The target is Immunity protein 10 from Acetivibrio.

Target sequence: MSTKLISNFVFAGIEDDVIMVGFADDEFNTKEHLLLQKALEFDEQDIALGHDKVHITYIDELYSSYGGIIKFELINDVIEIQFDKDTAKKLHTEEQLKVMLPQGYDKANLIYHLELMFKDNTDTLFIK

Starting binder: MTAKEQFYLMPAFRTLIIKLEKLPGKPKEEARKLRREYYEEFKEIVAEANEFGFDEKETTLIHLKERAIRLLEEAAAQ

Predicted starting complex, target first:
């Protein structure tokens, strides 16, 4: 069974040198959210600790993960994310997560930040 | 608290946690100095969260705050 997030709020931007891409079911009464974060800069300690990877929070910080996105597709305004098995287990979710996007979201801004976030792993991101 | 306010605060806590996790790899005197700075940053983030109406319903922010506290305590014990 694949997990689905019906996102009515989309955020993408940079705050405090962190690239952020966020999705929430509702802006004002949020019950489900997905937040992806990646530092713009990292040093050798960061690499050794795994802080250079995309950080994933799906609903609960306790079950967050650094890394583990095998594929991120944005096709016809639908996002499909595939996690590796260990990451899906960490996140307490399925290996595949579908994110439905609201009408009128800022697609160009979302694409810009996704490309920046995955610049070191270009084979992960597919946009059509 | 709105999703926008949470998405603003979550990276602030994350960045602080990343910095705290690097303290064990630093010389002791530098780590002590940085820990004091990071504790001030922690208080600022919590104050900002309280301005947004932070309470026990925001479990993700609670867990981030608890993780930061744990790391600050570990650094103080060094």
């Amino acid at each position: 069974m694949s997990t689905k997030l019906i996102s009515n709020f989309v955020f993408a931007g940079i705050e405090d040198d962190v690239i952020m891409v966020g999705f929430a079911d509702d802006e004002f009464n949020t019950k489900e959210h997905l937040l992806l974060q990646k530092a713009l800069e990292f040093d050798e300690q960061d690499i050794a600790l795994g802080h250079d990877k995309v950080h994933i929070t799906y609903i609960d910080e306790l079950y967050s993960s650094y890394g583990g996105i095998i594929k991120f597709e944005l096709i016809n305004d639908v996002i499909e994310i595939q996690f590796d098995k260990d990451t899906a287990k960490k996140l307490h979710t399925e290996e595949q997560l579908k994110v439905m996007l609201p009408q009128g979201y800022d697609k160009a801004n979302l694409i810009y930040h996704l490309e920046l976030m995955f610049k070191d792993n270009t084979d992960t991101l597919f946009i059509k | 608290m709105t999703a926008k306010e949470q998405f603003y605060l979550m990276p602030a806590f994350r960045t602080l946690i990343i910095k705290l996790e690097k303290l064990p790899g630093k010389p002791k005197e530098e780590a002590r100095k940085l820990r004091r700075e990071y504790y001030e940053e922690f208080k600022e983030i919590v104050a900002e969260a309280n301005e947004f109406g932070f309470d026990e319903k925001e479990t993700t922010l609670i867990h981030l705050k608890e993780r930061a506290i744990r790391l600050l305590e570990e650094a103080a014990a060094q």

All structures and binding outcomes here are predictions, with no experimental measurement behind them.

The first candidate, Gly25Asp in the binder's first helix, appears in the model to have no real effect on binding. Glycine only grazes target Gln45, whereas aspartate hydrogen-bonds to it. Binder Lys26 loses its own bond to Gln45, however, so the mutation may simply trade one bond for another. The starting design remains the parent, the best design so far and the basis for each new candidate.

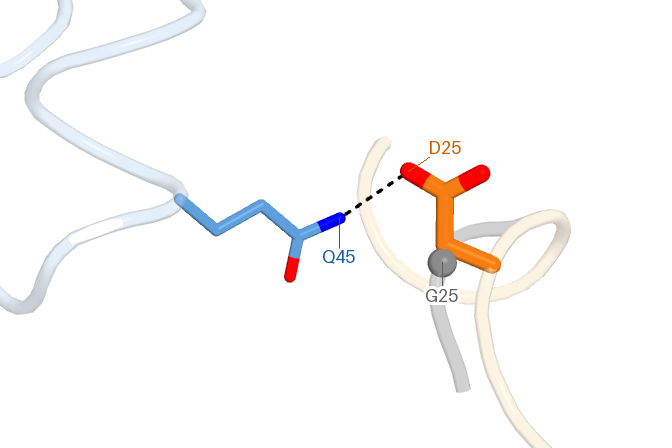
Gly25Asp beside target Gln45, with the old side chain in gray, the new one in orange and target residues in blue. Each close-up shows one of several predicted models, with close polar atoms joined by dashes; some don't hold up in repeat predictions, and the text doesn't count them.

Computationally, the binder carrying Glu21Asp binds far less favorably than the parent. Glu21, in the first helix, rests against target His51 and hydrogen-bonds to it; with aspartate, no reliable bound arrangement emerges. The charge is unchanged, which suggests that the shorter reach, or aspartate's poorer fit in helices, is responsible.

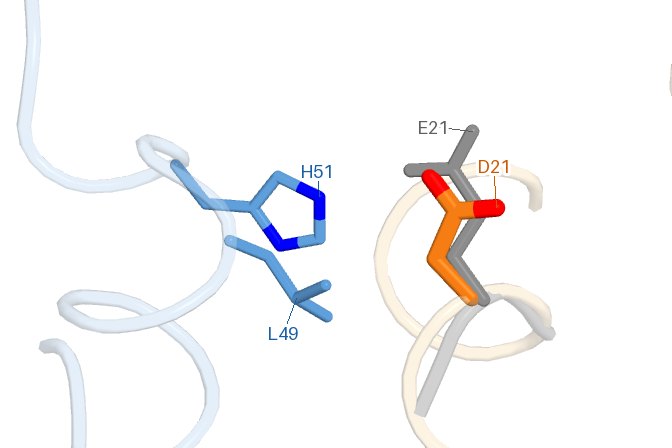
Glu21Asp, laid onto the parent's pose, with target Leu49 and His51.

The Gln6Tyr variant's predicted affinity is maintained. Gln6, early in the first helix, scarcely meets target Thr30, while the tyrosine ring lies against target His33. Binder Met10 and His63 meanwhile lose packing against target Thr57 and Glu61, perhaps offsetting the gain. The parent stays.

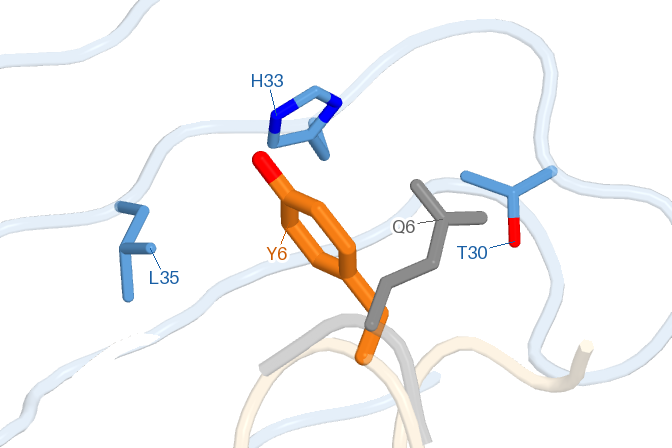
Gln6Tyr with target Thr30, His33 and Leu35.

According to the prediction, Arg14Ala makes the binder much worse at holding the target. From the middle of the first helix, Arg14 lies against target Gln37 and His55, hydrogen-bonds to His55 and forms a salt bridge with target Glu61. The alanine variant cannot be placed on the target with confidence. Because alanine removes bulk and charge together, this candidate alone cannot tell us which matters.

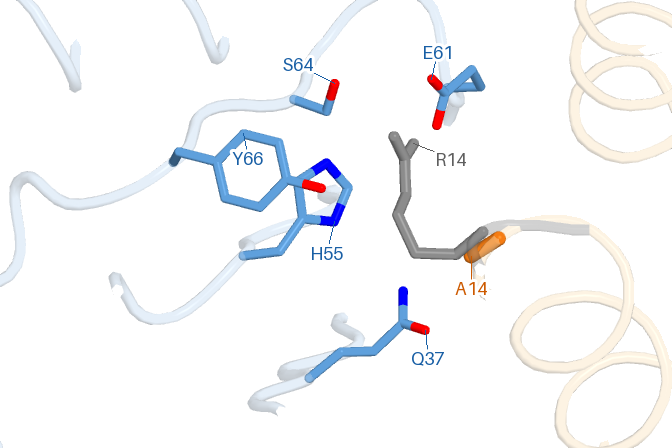
Arg14Ala with target Gln37, His55, Glu61, Ser64 and Tyr66.

Met10Tyr appears to impair modelled binding severely. Met10, in the first helix, fits against Leu35 and Thr57 on the target's strands. Tyrosine contacts target His33 instead, and binder Thr60 loses its hydrogen bond to the backbone of target Ile59. A rigid ring probably cannot settle where the flexible methionine does.

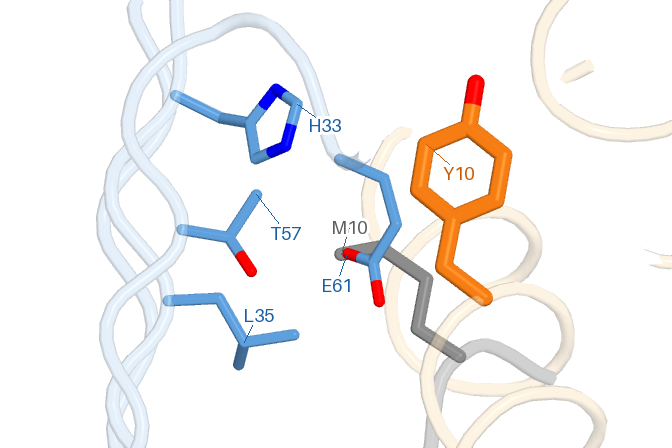
Met10Tyr with target His33, Leu35, Thr57 and Glu61.

Computationally, the binder carrying Arg14Leu binds comparably to the parent, which is retained. Leucine gives up arginine's hydrogen bond and salt bridge but still covers target Gln37 and His55. Compare this with alanine: the likely requirement at position 14 is enough side chain to fill that surface, with the charge dispensable.

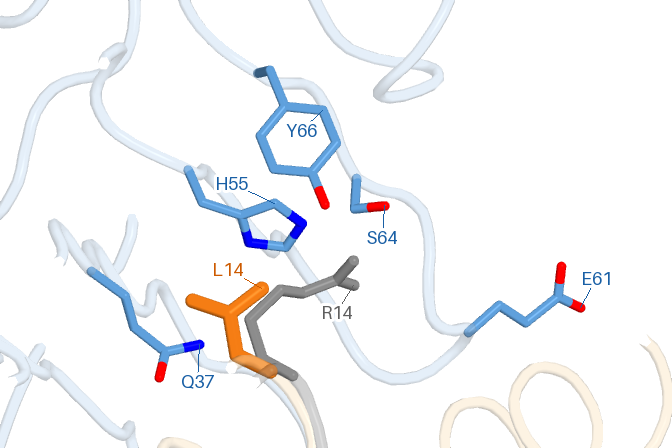
Arg14Leu with target Gln37, His55, Glu61, Ser64 and Tyr66.

The Gln6Phe variant's predicted affinity increases, and it becomes the parent. Where glutamine brushed target Thr30, phenylalanine packs against target His33, and neighboring binder Phe7 extends its contacts to target Met20 and Ala24. Tyrosine also reached His33 but brought no benefit. Its hydroxyl may be costly to shield from water here, although the contacts do not settle the difference.

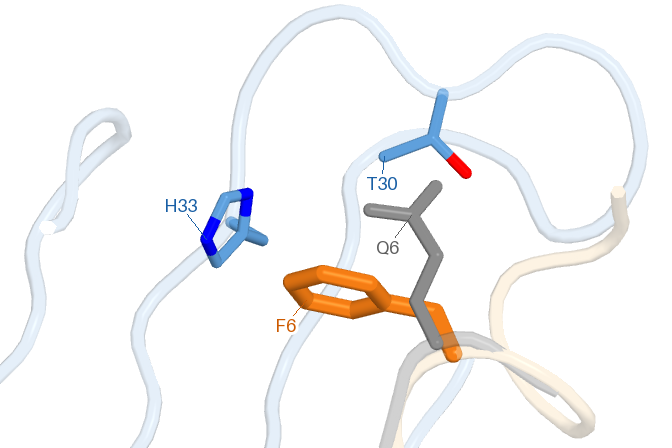
Gln6Phe with target Thr30 and His33.

According to the prediction, Met10Arg makes the binder far worse at holding the target. Met10 leans on target Leu35 in the parent, and the arginine variant finds no convincing bound position. Pressing a charge against leucine is generally expensive. Together with the tyrosine result, this points to a site suited to a slim, nonpolar side chain.

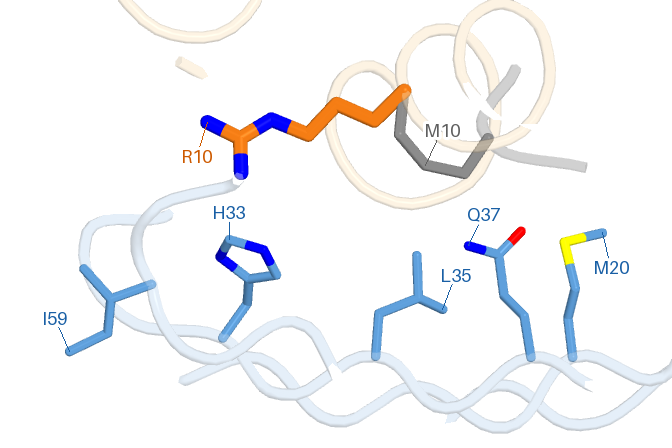
Met10Arg with target Met20, His33, Leu35, Gln37 and Ile59.

Tyr8Glu appears to improve binding in the model and is carried forward. Tyr8, in the first helix, lies against target Glu15, whereas the new glutamate touches target Phe11. Binder Phe6 and Met10 gain packing against target Leu35 and Met20, and binder Thr60 gains a hydrogen bond to target His33. Glutamate is no obvious partner for phenylalanine, so the benefit may come from the helix seating better without the bulky ring.

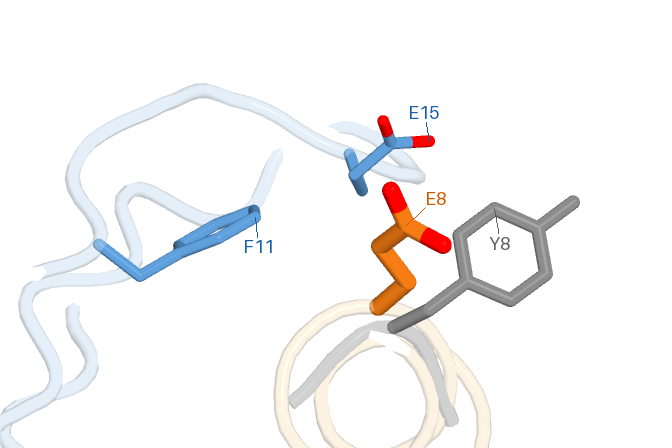
Tyr8Glu with target Phe11 and Glu15.

Computationally, the binder carrying Ile18Tyr binds much less favorably than the parent. Ile18, further along the first helix, rests on target His51. Tyrosine keeps that contact and adds packing and a hydrogen bond with target Asp46. Yet binder Phe7 loses target Phe11 and Met20, and binder Phe6 loses target Leu35. The larger ring may lever the helix away from its hydrophobic seat, so a local gain can carry a distant cost.

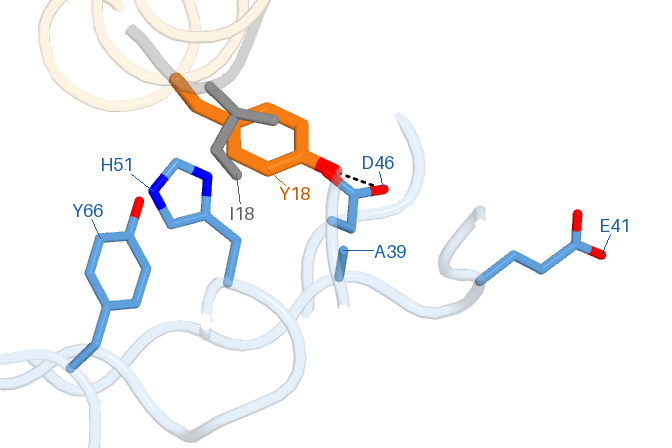
Ile18Tyr with target Ala39, Glu41, Asp46, His51 and Tyr66.

The Arg67Glu variant's predicted affinity decreases. In the parent, Arg67 reaches from the third helix to form a salt bridge with target Glu61 and a hydrogen bond to its backbone. Glutamate makes no lasting contact with the target. Reversing the charge probably turns attraction into repulsion beside this acidic loop.

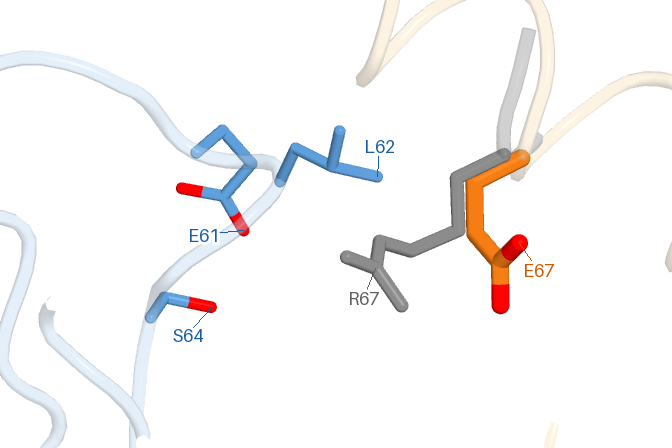
Arg67Glu with target Glu61, Leu62 and Ser64.

According to the prediction, Thr60Gln makes the binder worse at holding the target. Thr60, also in the third helix, hydrogen-bonds to target His33 and the backbone of target Ile59 and Glu61, while packing against Glu61. Glutamine only skims these residues and target Thr57. It is polar too, but its longer side chain presumably puts the bonding groups in the wrong place.

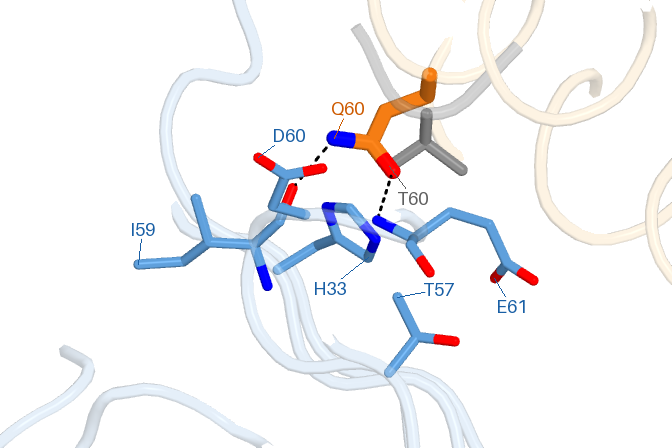
Thr60Gln with target His33, Thr57, Ile59, Asp60 and Glu61.

Thr60Ala appears to weaken modelled binding. Alanine has no hydroxyl to make threonine's hydrogen bonds and only brushes target His33, Ile59 and Glu61. Since both a longer and a shorter replacement lose ground, the site seems to favor a hydroxyl held close to the helix.

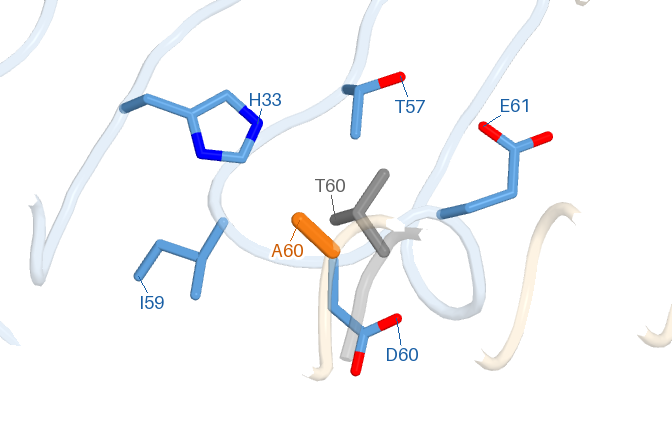
Thr60Ala with target His33, Thr57, Ile59, Asp60 and Glu61.

Computationally, the binder carrying Lys4Ala binds less favorably than the parent. Both side chains touch target Phe9 from the start of the first helix, so the direct contact explains little. Binder Phe6 and Glu8 do lose packing against target Leu35 and Phe11, hinting that lysine's long chain helps position this end of the helix.

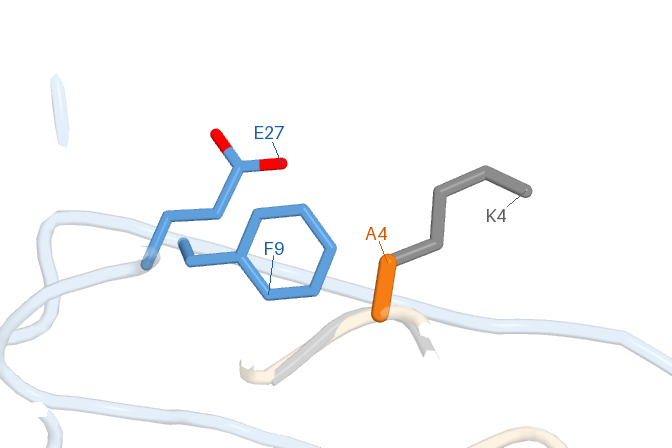
Lys4Ala with target Phe9 and Glu27.

The Pro11Arg variant's predicted affinity increases, making it the new parent. Pro11, within the first helix, contacts target Glu15, Val18 and Met20. Arginine keeps Val18 and Met20, reaches target Gln37 and Asp16, and forms a salt bridge with Asp16. Its hydrocarbon stem plausibly suits the nonpolar residues while its charged tip suits the acidic loop; removing proline may also steady the helix. The gain comes even though binder Glu8 leaves target Phe11 and sits near the like-charged target Glu15.

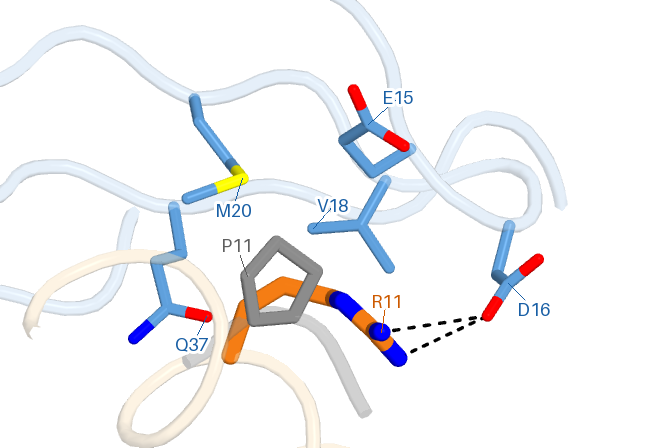
Pro11Arg with target Glu15, Asp16, Val18, Met20 and Gln37.

According to the prediction, Arg11His makes the binder worse at holding the target. Histidine still packs against target Val18 and Met20, and it hydrogen-bonds to target Asp16 and the backbone of target Glu15. However, the salt bridge and the contact with target Gln37 disappear. Histidine is shorter and mostly neutral, so arginine's reach and charge probably matter beyond simply replacing proline. Arg11 stays.

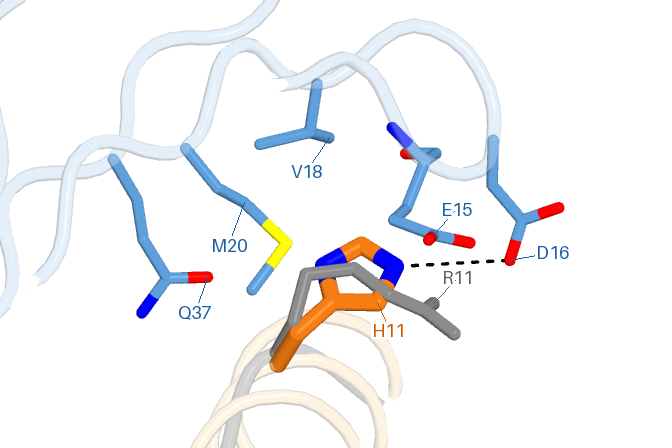
Arg11His with target Glu15, Asp16, Val18, Met20 and Gln37.

The best design overall carries Gln6Phe/Tyr8Glu/Pro11Arg. It is predicted to bind far better than the starting design, with a confidently modelled interface.

Final binder: MTAKEFFELMRAFRTLIIKLEKLPGKPKEEARKLRREYYEEFKEIVAEANEFGFDEKETTLIHLKERAIRLLEEAAAQ

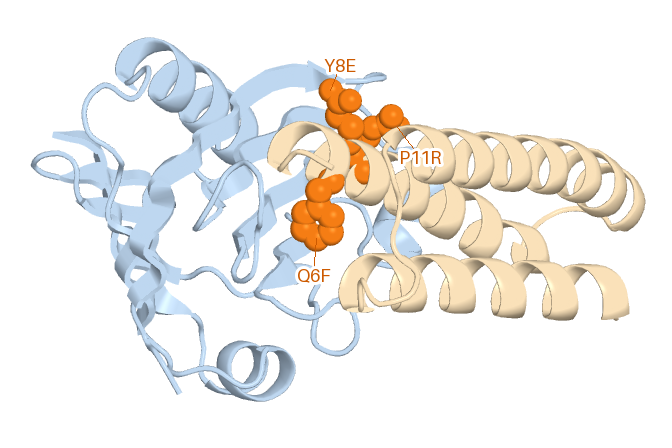
The final complex, with the target in pale blue, the binder in pale orange and the side chains that differ from the start as orange spheres.

For this target, the predictions favor a helix that lays nonpolar side chains across the strands and places polar groups against the surrounding loops. Binder Phe7, never mutated here, spreads over the target surface around Phe9, Phe11 and Leu35. Beside it, position 6 favors phenylalanine against target His33, and position 10 a flexible, nonpolar methionine against target Leu35. Position 11 favors arginine, spanning target Val18 and Met20 to reach Asp16. Position 14 needs bulk over target Gln37 and His55, which either arginine or leucine supplies. Lysine is preferred to alanine at position 4, and glutamate to tyrosine at position 8, for less certain reasons.

Further along, the predictions favor compact Ile18 and full-length Glu21 against target His51, while the unmutated binder Lys22 pairs with target Asp43 and Asp46. On the third helix, they favor Thr60 for its hydrogen bond to the backbone of target Ile59. They argue against tyrosine at 10 or 18, arginine at 10, histidine at 11, alanine at 14, aspartate at 21, glutamine or alanine at 60, and a negative charge at 67 near target Glu61.